The target is a DUF3775 domain-containing protein from an unclassified Novosphingobium.

Target sequence: MPTLTITPDSAFEILLKARLYDVKVPQSDPDSGSNPSDDNGVDTLEFGAHDDTRHELVSAISDLNDDEQADLVALILVGRGDFTLAQWREAREAANDVGRAQIPDMIVGIPLVSDYLEEGLSLFNESLADYIDRH

Starting minibinder sequence: VISLFRRLLKAFRRRRRRKLRLYQRLSNEFENNGENGEEYRQSLRRLLRFAKRRLRRVRRIQRALFRRFEREDDGAAHQ

Backbone model:
Amino acid sequence: MPTLTITPDSAFEILLKARLYDVKVPQSDPDSGSNPSDDNGVDTLEFGAHDDTRHELVSAISDLNDDEQADLVALILVGRGDFTLAQWREAREAANDVGRAQIPDMIVGIPLVSDYLEEGLSLFNESLADYIDRH
Amino acid sequence: VISLFRRLLKAFRRRRRRKLRLYQRLSNEFENNGENGEEYRQSLRRLLRFAKRRLRRVRRIQRALFRRFEREDDGAAHQ
């Protein structure tokens, strides 16, 4: 099993920010399972705060070093199923194809990215529920 | 970190609804396409397992959030 350079706590801080950003995005895509009209209009009123949440997420990703960002990308891509855990090195190398300046925007633009990150962390036996319990 | 947990708890109902709808749509698609090719059915089965895991995680996260805030209340009462 590969070794993560990014600490679980840092990964979950990114996950939490990504999840809060994901919750505020109006979803017309049925893959998300959300319908803005079903939310009684509350989600449409939250669109103004969406930029602040996005900035928090982008800033947190940008503060990571190159190795941590590569691990973050790999966790997301393995969690999405683009690579298996055995293909960890290839998944990490995908960050190089994007370039450091573009990694935050790339990650923010992935639909359901917090779910993919959570799935990837679960392969390393890390769970958000345990993170919540220990903090 | 606790402020992020509170923000997540506020959004919990909407997020749970989203995951439930996705699971229901994938489940219906799987049942309605039983006569499709094996490759397509395997793809739907993988997506359905993924959606089910996400729904189970939402439940676990909800319980962890309630425990965390109950622990905070208990700590304040015993301090």

Every structure and every change in binding described here is predicted by computation, and none has been confirmed by measurement.

If we introduce F50M, does predicted binding go down? Yes, it drops. In the starting design, our first reference, Phe50 on the binder's second helix rests against the target's Tyr116 and Glu119. With methionine, the binder cannot be placed reliably on the target. A flexible chain is probably a poor stand-in for the flat ring.

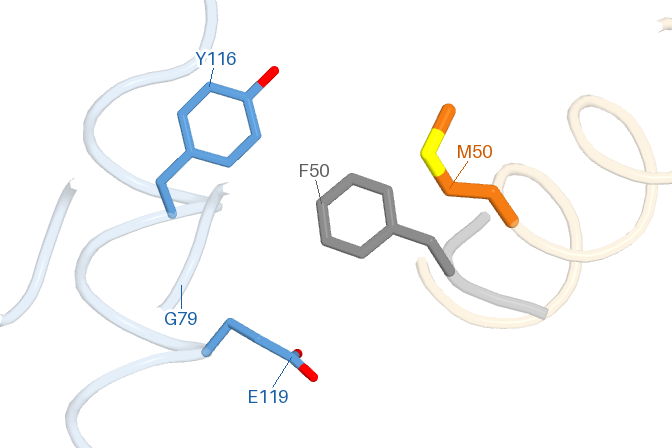
F50M near the target's Tyr116 and Glu119, with the old side chain gray, the new one orange and target residues blue. In every panel, a dashed line is a polar contact in that particular model; some don't hold up in repeat predictions, and the text doesn't count them.

What is the verdict on L8W+R17K+R57K: a help, a hindrance or neither? A hindrance, by prediction. On the binder's first helix, Leu8 lies against the target's Arg19 and Leu20, while Arg17 only grazes its Asp38. On the second, Arg57 forms a salt bridge with the target's Glu119 and a hydrogen bond with Ser122. The variant's placement is uncertain. Tryptophan may be too bulky, or lysine may not reproduce arginine's bonds, but the effects cannot be separated.

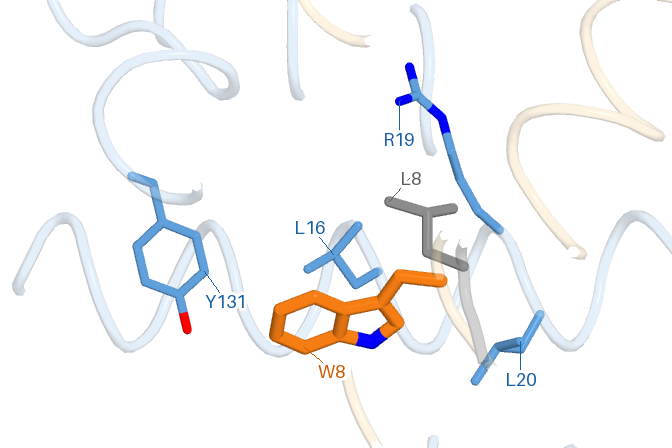
L8W beside the target's Leu16, Arg19, Leu20 and Tyr131.

Should we prioritize F5M+R15K when choosing binders to make? No, predicted binding falls. The binder's Phe5 sits in a largely hydrophobic patch formed by the target's Leu16, Tyr131, Ile132 and His135, and its Arg15 pairs with the target's Asp22 and Asp115. Both substitutions look conservative, yet no dependable complex emerges, and either could be responsible.

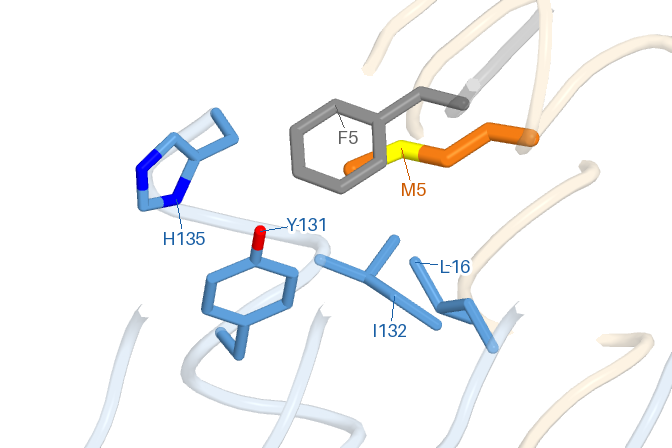
F5M among the target's Leu16, Tyr131, Ile132 and His135.

Is binding lost with L65I? Yes, it is predicted to decline. Leu65, on the binder's second helix, touches the target's Ile132, and with isoleucine the binding mode becomes unclear. Isoleucine is just as hydrophobic but branches closer to the backbone, so shape probably matters here.

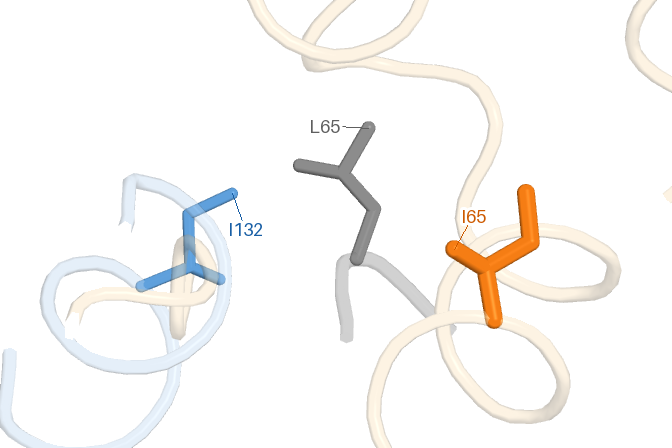
L65I, laid onto the reference's pose, beside the target's Ile132.

If we try R17A, does predicted binding weaken? No, it holds about steady. The binder's Arg17 only brushes the target's Asp38, and alanine does the same, so the long charged side chain seems to contribute little. With nothing gained, the reference keeps arginine.

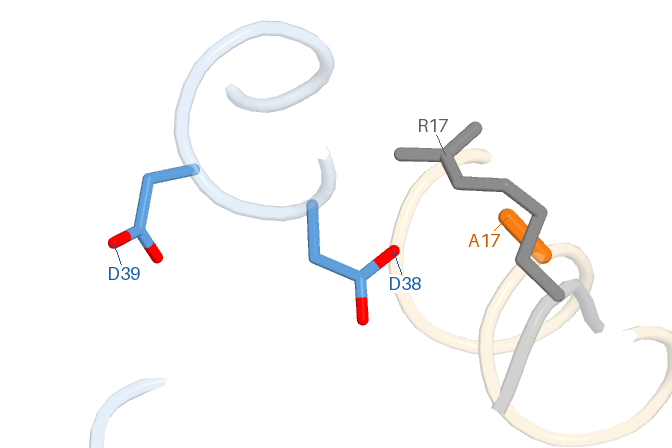
R17A near the target's Asp38 and Asp39.

Does F5L+R25F+R71N help, hinder or do neither? It hinders predicted binding. Besides shrinking the binder's Phe5, it replaces Arg25 and Arg71, which hydrogen-bond to the backbone of the target's Pro30 and Asp133, respectively. The model finds no convincing fit. Losing those peripheral bonds, the ring or both could be the cause.

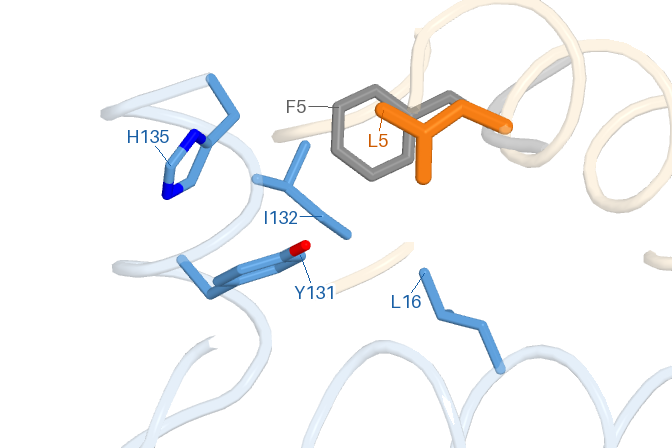
F5L among the target's Leu16, Tyr131, Ile132 and His135.

Does F12T deserve priority? Yes, predicted binding rises sharply. Neither phenylalanine nor threonine at position 12 of the binder's first helix makes lasting contact with the target, although the binder's Leu8 now also reaches the target's Leu16. Removing a bulky hydrophobic group may let the helix settle better, but the contacts do not explain so large a gain. This variant becomes the reference.

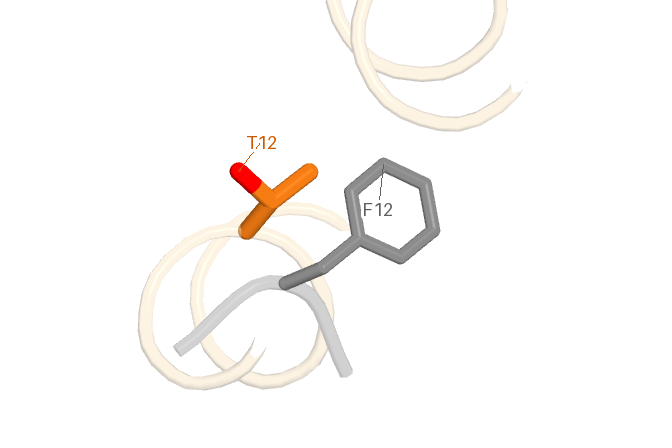
F12T, with no target residue close enough to be drawn.

Do we lose binding with F5T+K10R+R68K? No, it is roughly preserved in the prediction. The binder's Thr5 gives up the ring's contacts with the target's Tyr131, Ile132 and His135. Binder position 10 switches its salt bridge from the target's Asp43 to Glu46, and Lys68 keeps the contact with Ile132 and the hydrogen bond to the His135 backbone.

New polar links, including one from the binder's Arg18 to the target's Asp22, may offset the lost packing. The ring at position 5 is evidently dispensable in this combination, but the reference stays as it is.

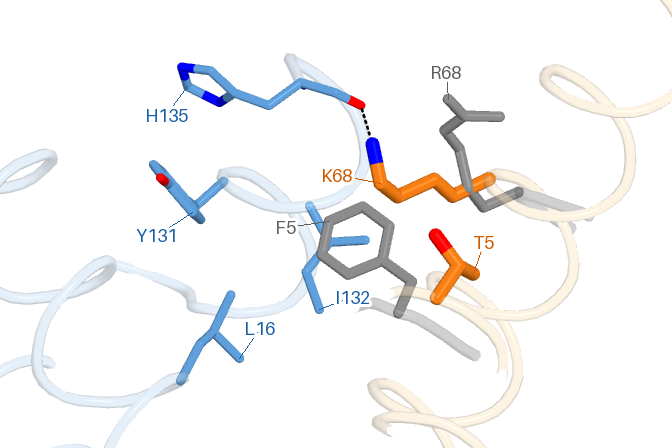
R68K and F5T near the target's Leu16, Tyr131, Ile132 and His135.

If we introduce L8H+R54N, does predicted binding go down? No, it goes up. The binder's His8 keeps leucine's contacts with the target's Leu16 and Arg19, reaches Leu20, and hydrogen-bonds to the Leu16 backbone. A compact ring with polar nitrogens can both pack and bond, which may suit this spot. The binder's Asn54 still touches the target's Asp115, though it loses arginine's salt bridge. Neither substitution can be credited alone, and both enter the reference.

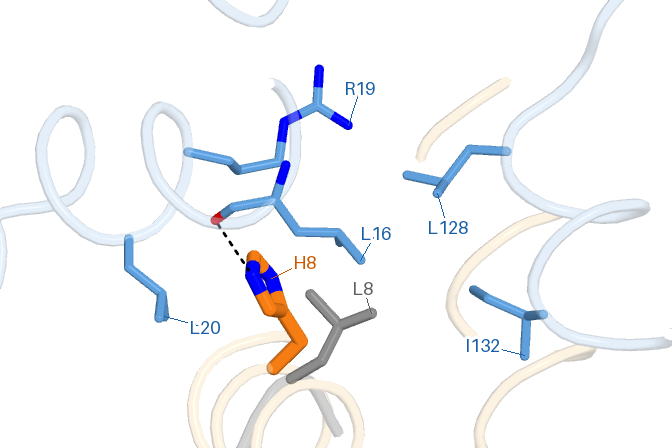
L8H beside the target's Leu16, Arg19 and Leu20.

Is R7E+N54R+R57W a help, a hindrance or neither? A major hindrance to predicted binding. The binder's Arg7 had touched the target's Leu20 and paired with Glu56, while Arg57 had bonded to Glu119 and Ser122. No trustworthy arrangement remains. Arg54 merely restores the starting residue, so suspicion falls on the charge reversal at 7 or on tryptophan, which cannot form a salt bridge at 57.

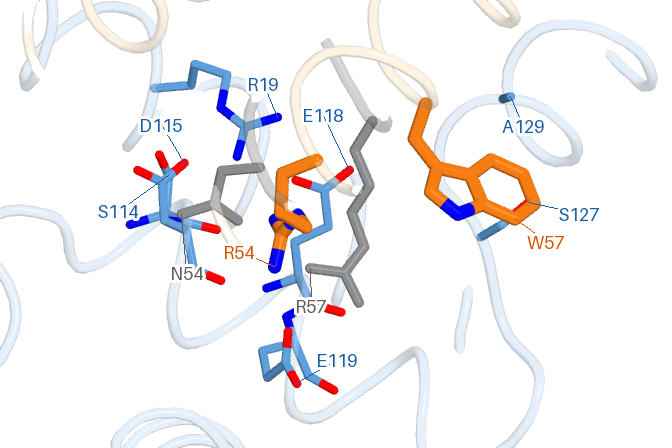
R57W and N54R, laid onto the reference's pose, near the target's Asp115, Glu118 and Glu119.

Should F5Y move up our list? No, predicted binding falls steeply. Tyrosine adds only a hydroxyl to the binder's Phe5, yet the binder no longer has a well-defined position. The patch around the target's Leu16, Tyr131, Ile132 and His135 may lack room or a partner for that polar tip, a problem the much shorter threonine would avoid.

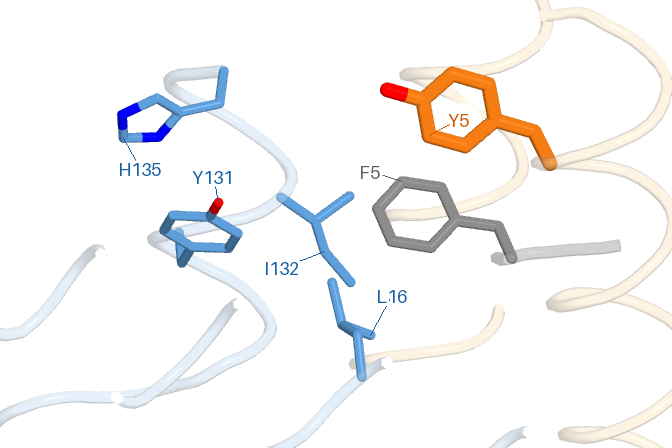
F5Y among the target's Leu16, Tyr131, Ile132 and His135.

Is binding lost with L4F? Yes, a large decline is predicted. Leu4, near the start of the binder's first helix, nestles against the target's Leu16 and Lys17. With phenylalanine the modelled complex is unreliable, perhaps because a wide, rigid ring crowds the target helix.

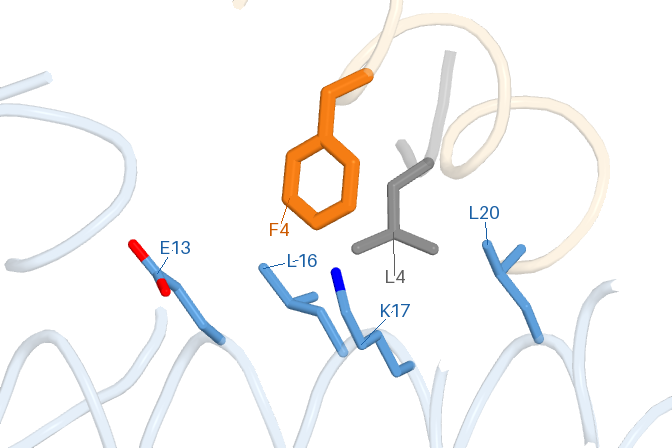
L4F beside the target's Glu13, Leu16, Lys17 and Leu20.

If we make K10R+F50M+R57Y, does predicted binding drop? Yes, and by a lot. The binder's Lys10 has no persistent partner in this reference, but Phe50 lies against the target's Asp115, Tyr116 and Glu119, and Arg57 pairs with that same glutamate. The variant cannot be positioned with confidence. F50M was already unfavorable alone, and the uncharged tyrosine at 57 may add to the cost.

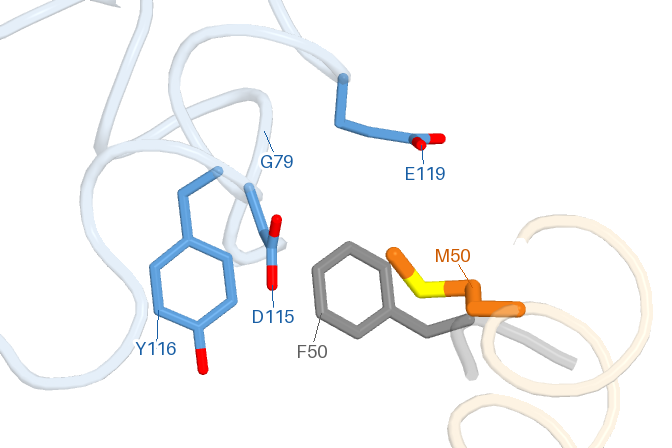
F50M, laid onto the reference's pose, near the target's Asp115, Tyr116 and Glu119.

What is the verdict on F5T+H8L+F50Q? A hindrance, in the prediction. The binder's Thr5 and Gln50 both lose steady contact with the target, and Leu8 touches the target's Leu16 and Leu20 without histidine's backbone hydrogen bond. The binder shifts, and its Asn54 leaves the target's Asp115. Giving up both phenylalanines and that bond together probably removes too much support.

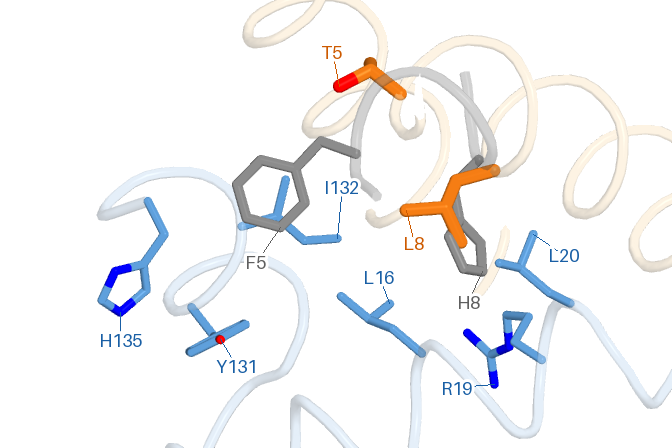
H8L and F5T near the target's Leu16, Arg19, Leu20, Tyr131, Ile132 and His135.

Should we prioritize R7E+R15M+I61V? Yes, predicted binding rises. The binder's Glu7 still touches the target's Leu20 and trades a salt bridge with Glu56 for one with Lys24. The binder's Arg15 had sat close to the target's Arg19, positive beside positive. Met15 removes that pairing, along with a backbone hydrogen bond, and lies across the target's Arg19, Leu20 and Val23. Val61 keeps isoleucine's contact with the target's Leu128.

Less repulsion and more nonpolar contact could explain the gain, though no substitution is isolated. All three join the reference, showing that Glu7, part of an earlier setback, can be accommodated.

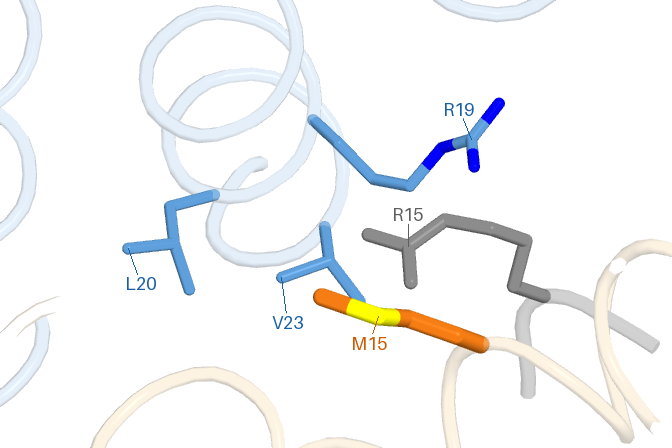
R15M beside the target's Arg19, Leu20 and Val23.

Do we lose binding with F5V+E7S? Yes, it is predicted to decline sharply. Of the target residues around the binder's Phe5, valine reaches only Ile132. Ser7 stays against the target's Leu20 but cannot form the salt bridge with Lys24, and the binder's His8 loses its backbone hydrogen bond. These neighboring losses probably loosen the first helix together.

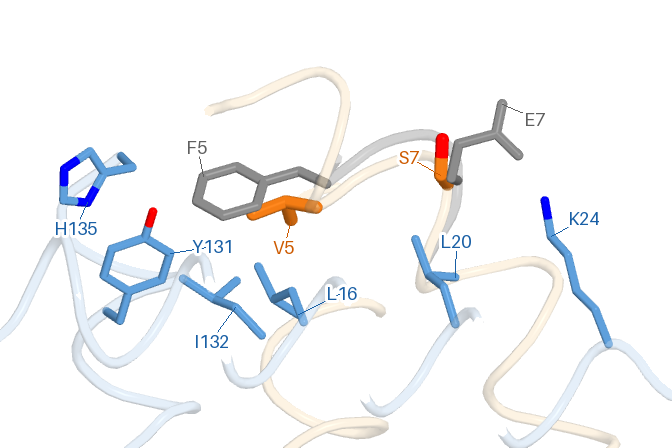
F5V and E7S near the target's Leu16, Leu20, Lys24 and Ile132.

If we introduce R25D+F50Y+L65W, does predicted binding go down? Yes, it drops steeply. The binder's Asp25 loses arginine's faint contact with the target's Ser34, and Tyr50 only skims Tyr116. Trp65 reaches the target's Leu16 as well as Ile132, but the binder shifts and its Leu4 and Phe5 both leave Leu16. The large ring may be displacing useful neighbors, although the other substitutions could share the blame.

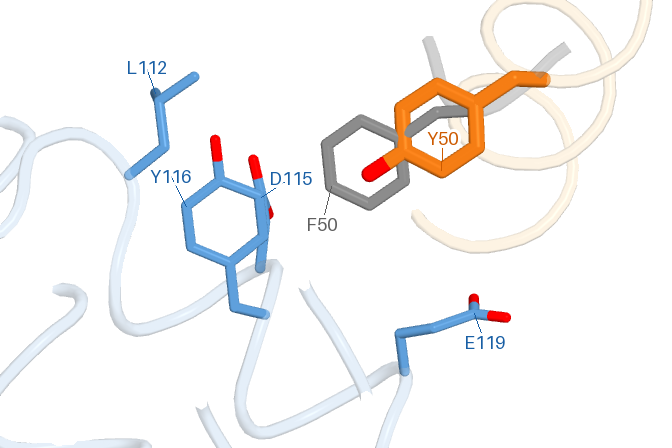
F50Y near the target's Leu112, Asp115, Tyr116 and Glu119.

Does N54E help, hinder or do neither? It greatly hinders predicted binding. The binder's Glu54 still touches the target's Asp115 and gains a salt bridge with Arg19, but it brings a negative charge close to Asp115, Glu118 and Glu119. Repulsion from this acidic cluster probably outweighs the new bridge, and neither asparagine nor arginine would face it.

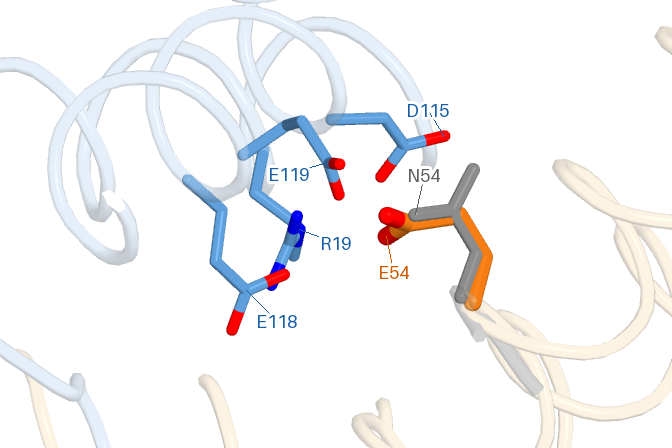
N54E among the target's Arg19, Asp115, Glu118 and Glu119.

Does Y23L deserve priority? No, predicted binding falls a long way. Tyr23, on the binder's first helix, has no regular contact with the target, yet with leucine the complex becomes uncertain. The contacts do not explain this, though tyrosine may support the binder's own fold.

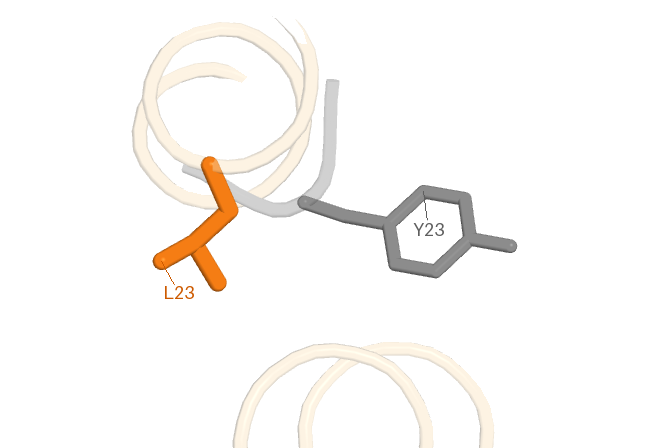
Y23L, laid onto the reference's pose, with no target residue close enough to be drawn.

The best design overall carries R7E+L8H+F12T+R15M+R54N+I61V. It has a confidently modelled interface and is predicted to bind far better than the starting design.

Final sequence: VISLFREHLKATRRMRRRKLRLYQRLSNEFENNGENGEEYRQSLRRLLRFAKRNLRRVRRVQRALFRRFEREDDGAAHQ

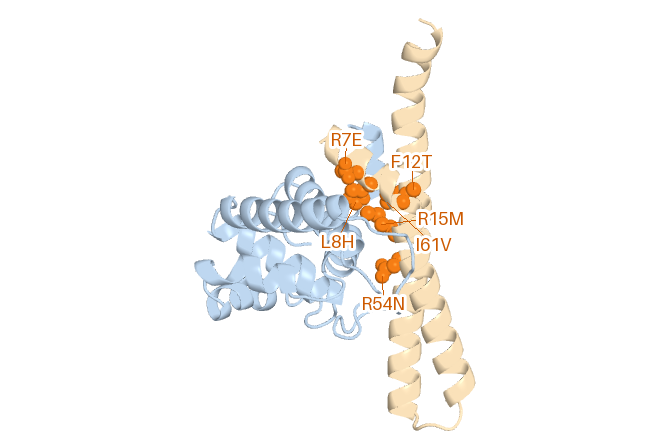
The whole final complex, with the target pale blue, the binder pale orange and the side chains that differ from the start as orange spheres.

On the binder's first helix, the predictions favor leucine at 4 and phenylalanine at 5, both against the target's Leu16, although one combination tolerates threonine at 5. As parts of improved combinations, they favor histidine at 8 for its backbone hydrogen bond, glutamate at 7 opposite the target's Lys24, and uncharged methionine at 15 beside the target's Arg19. Threonine is strongly preferred to phenylalanine at 12, and tyrosine to leucine at 23, though neither position holds the target directly.

On the second helix, the predictions favor phenylalanine at 50 against the target's Tyr116, with neutral asparagine at 54 and arginine at 57 facing its acidic Asp115, Glu118 and Glu119. Valine at 61 and leucine at 65 cover the target's Leu128 and Ile132. The binder's Arg14, Arg18, Arg53, Arg67, Arg68 and Arg71 supply the surrounding salt bridges and backbone hydrogen bonds, though none is tested alone.

The predictions argue against a negative charge at binder position 54, larger side chains at 4 and 5, and even modest changes of shape at 50 and 65. They favor hydrophobic side chains that fit closely, and charges that suit all their neighbors on the target.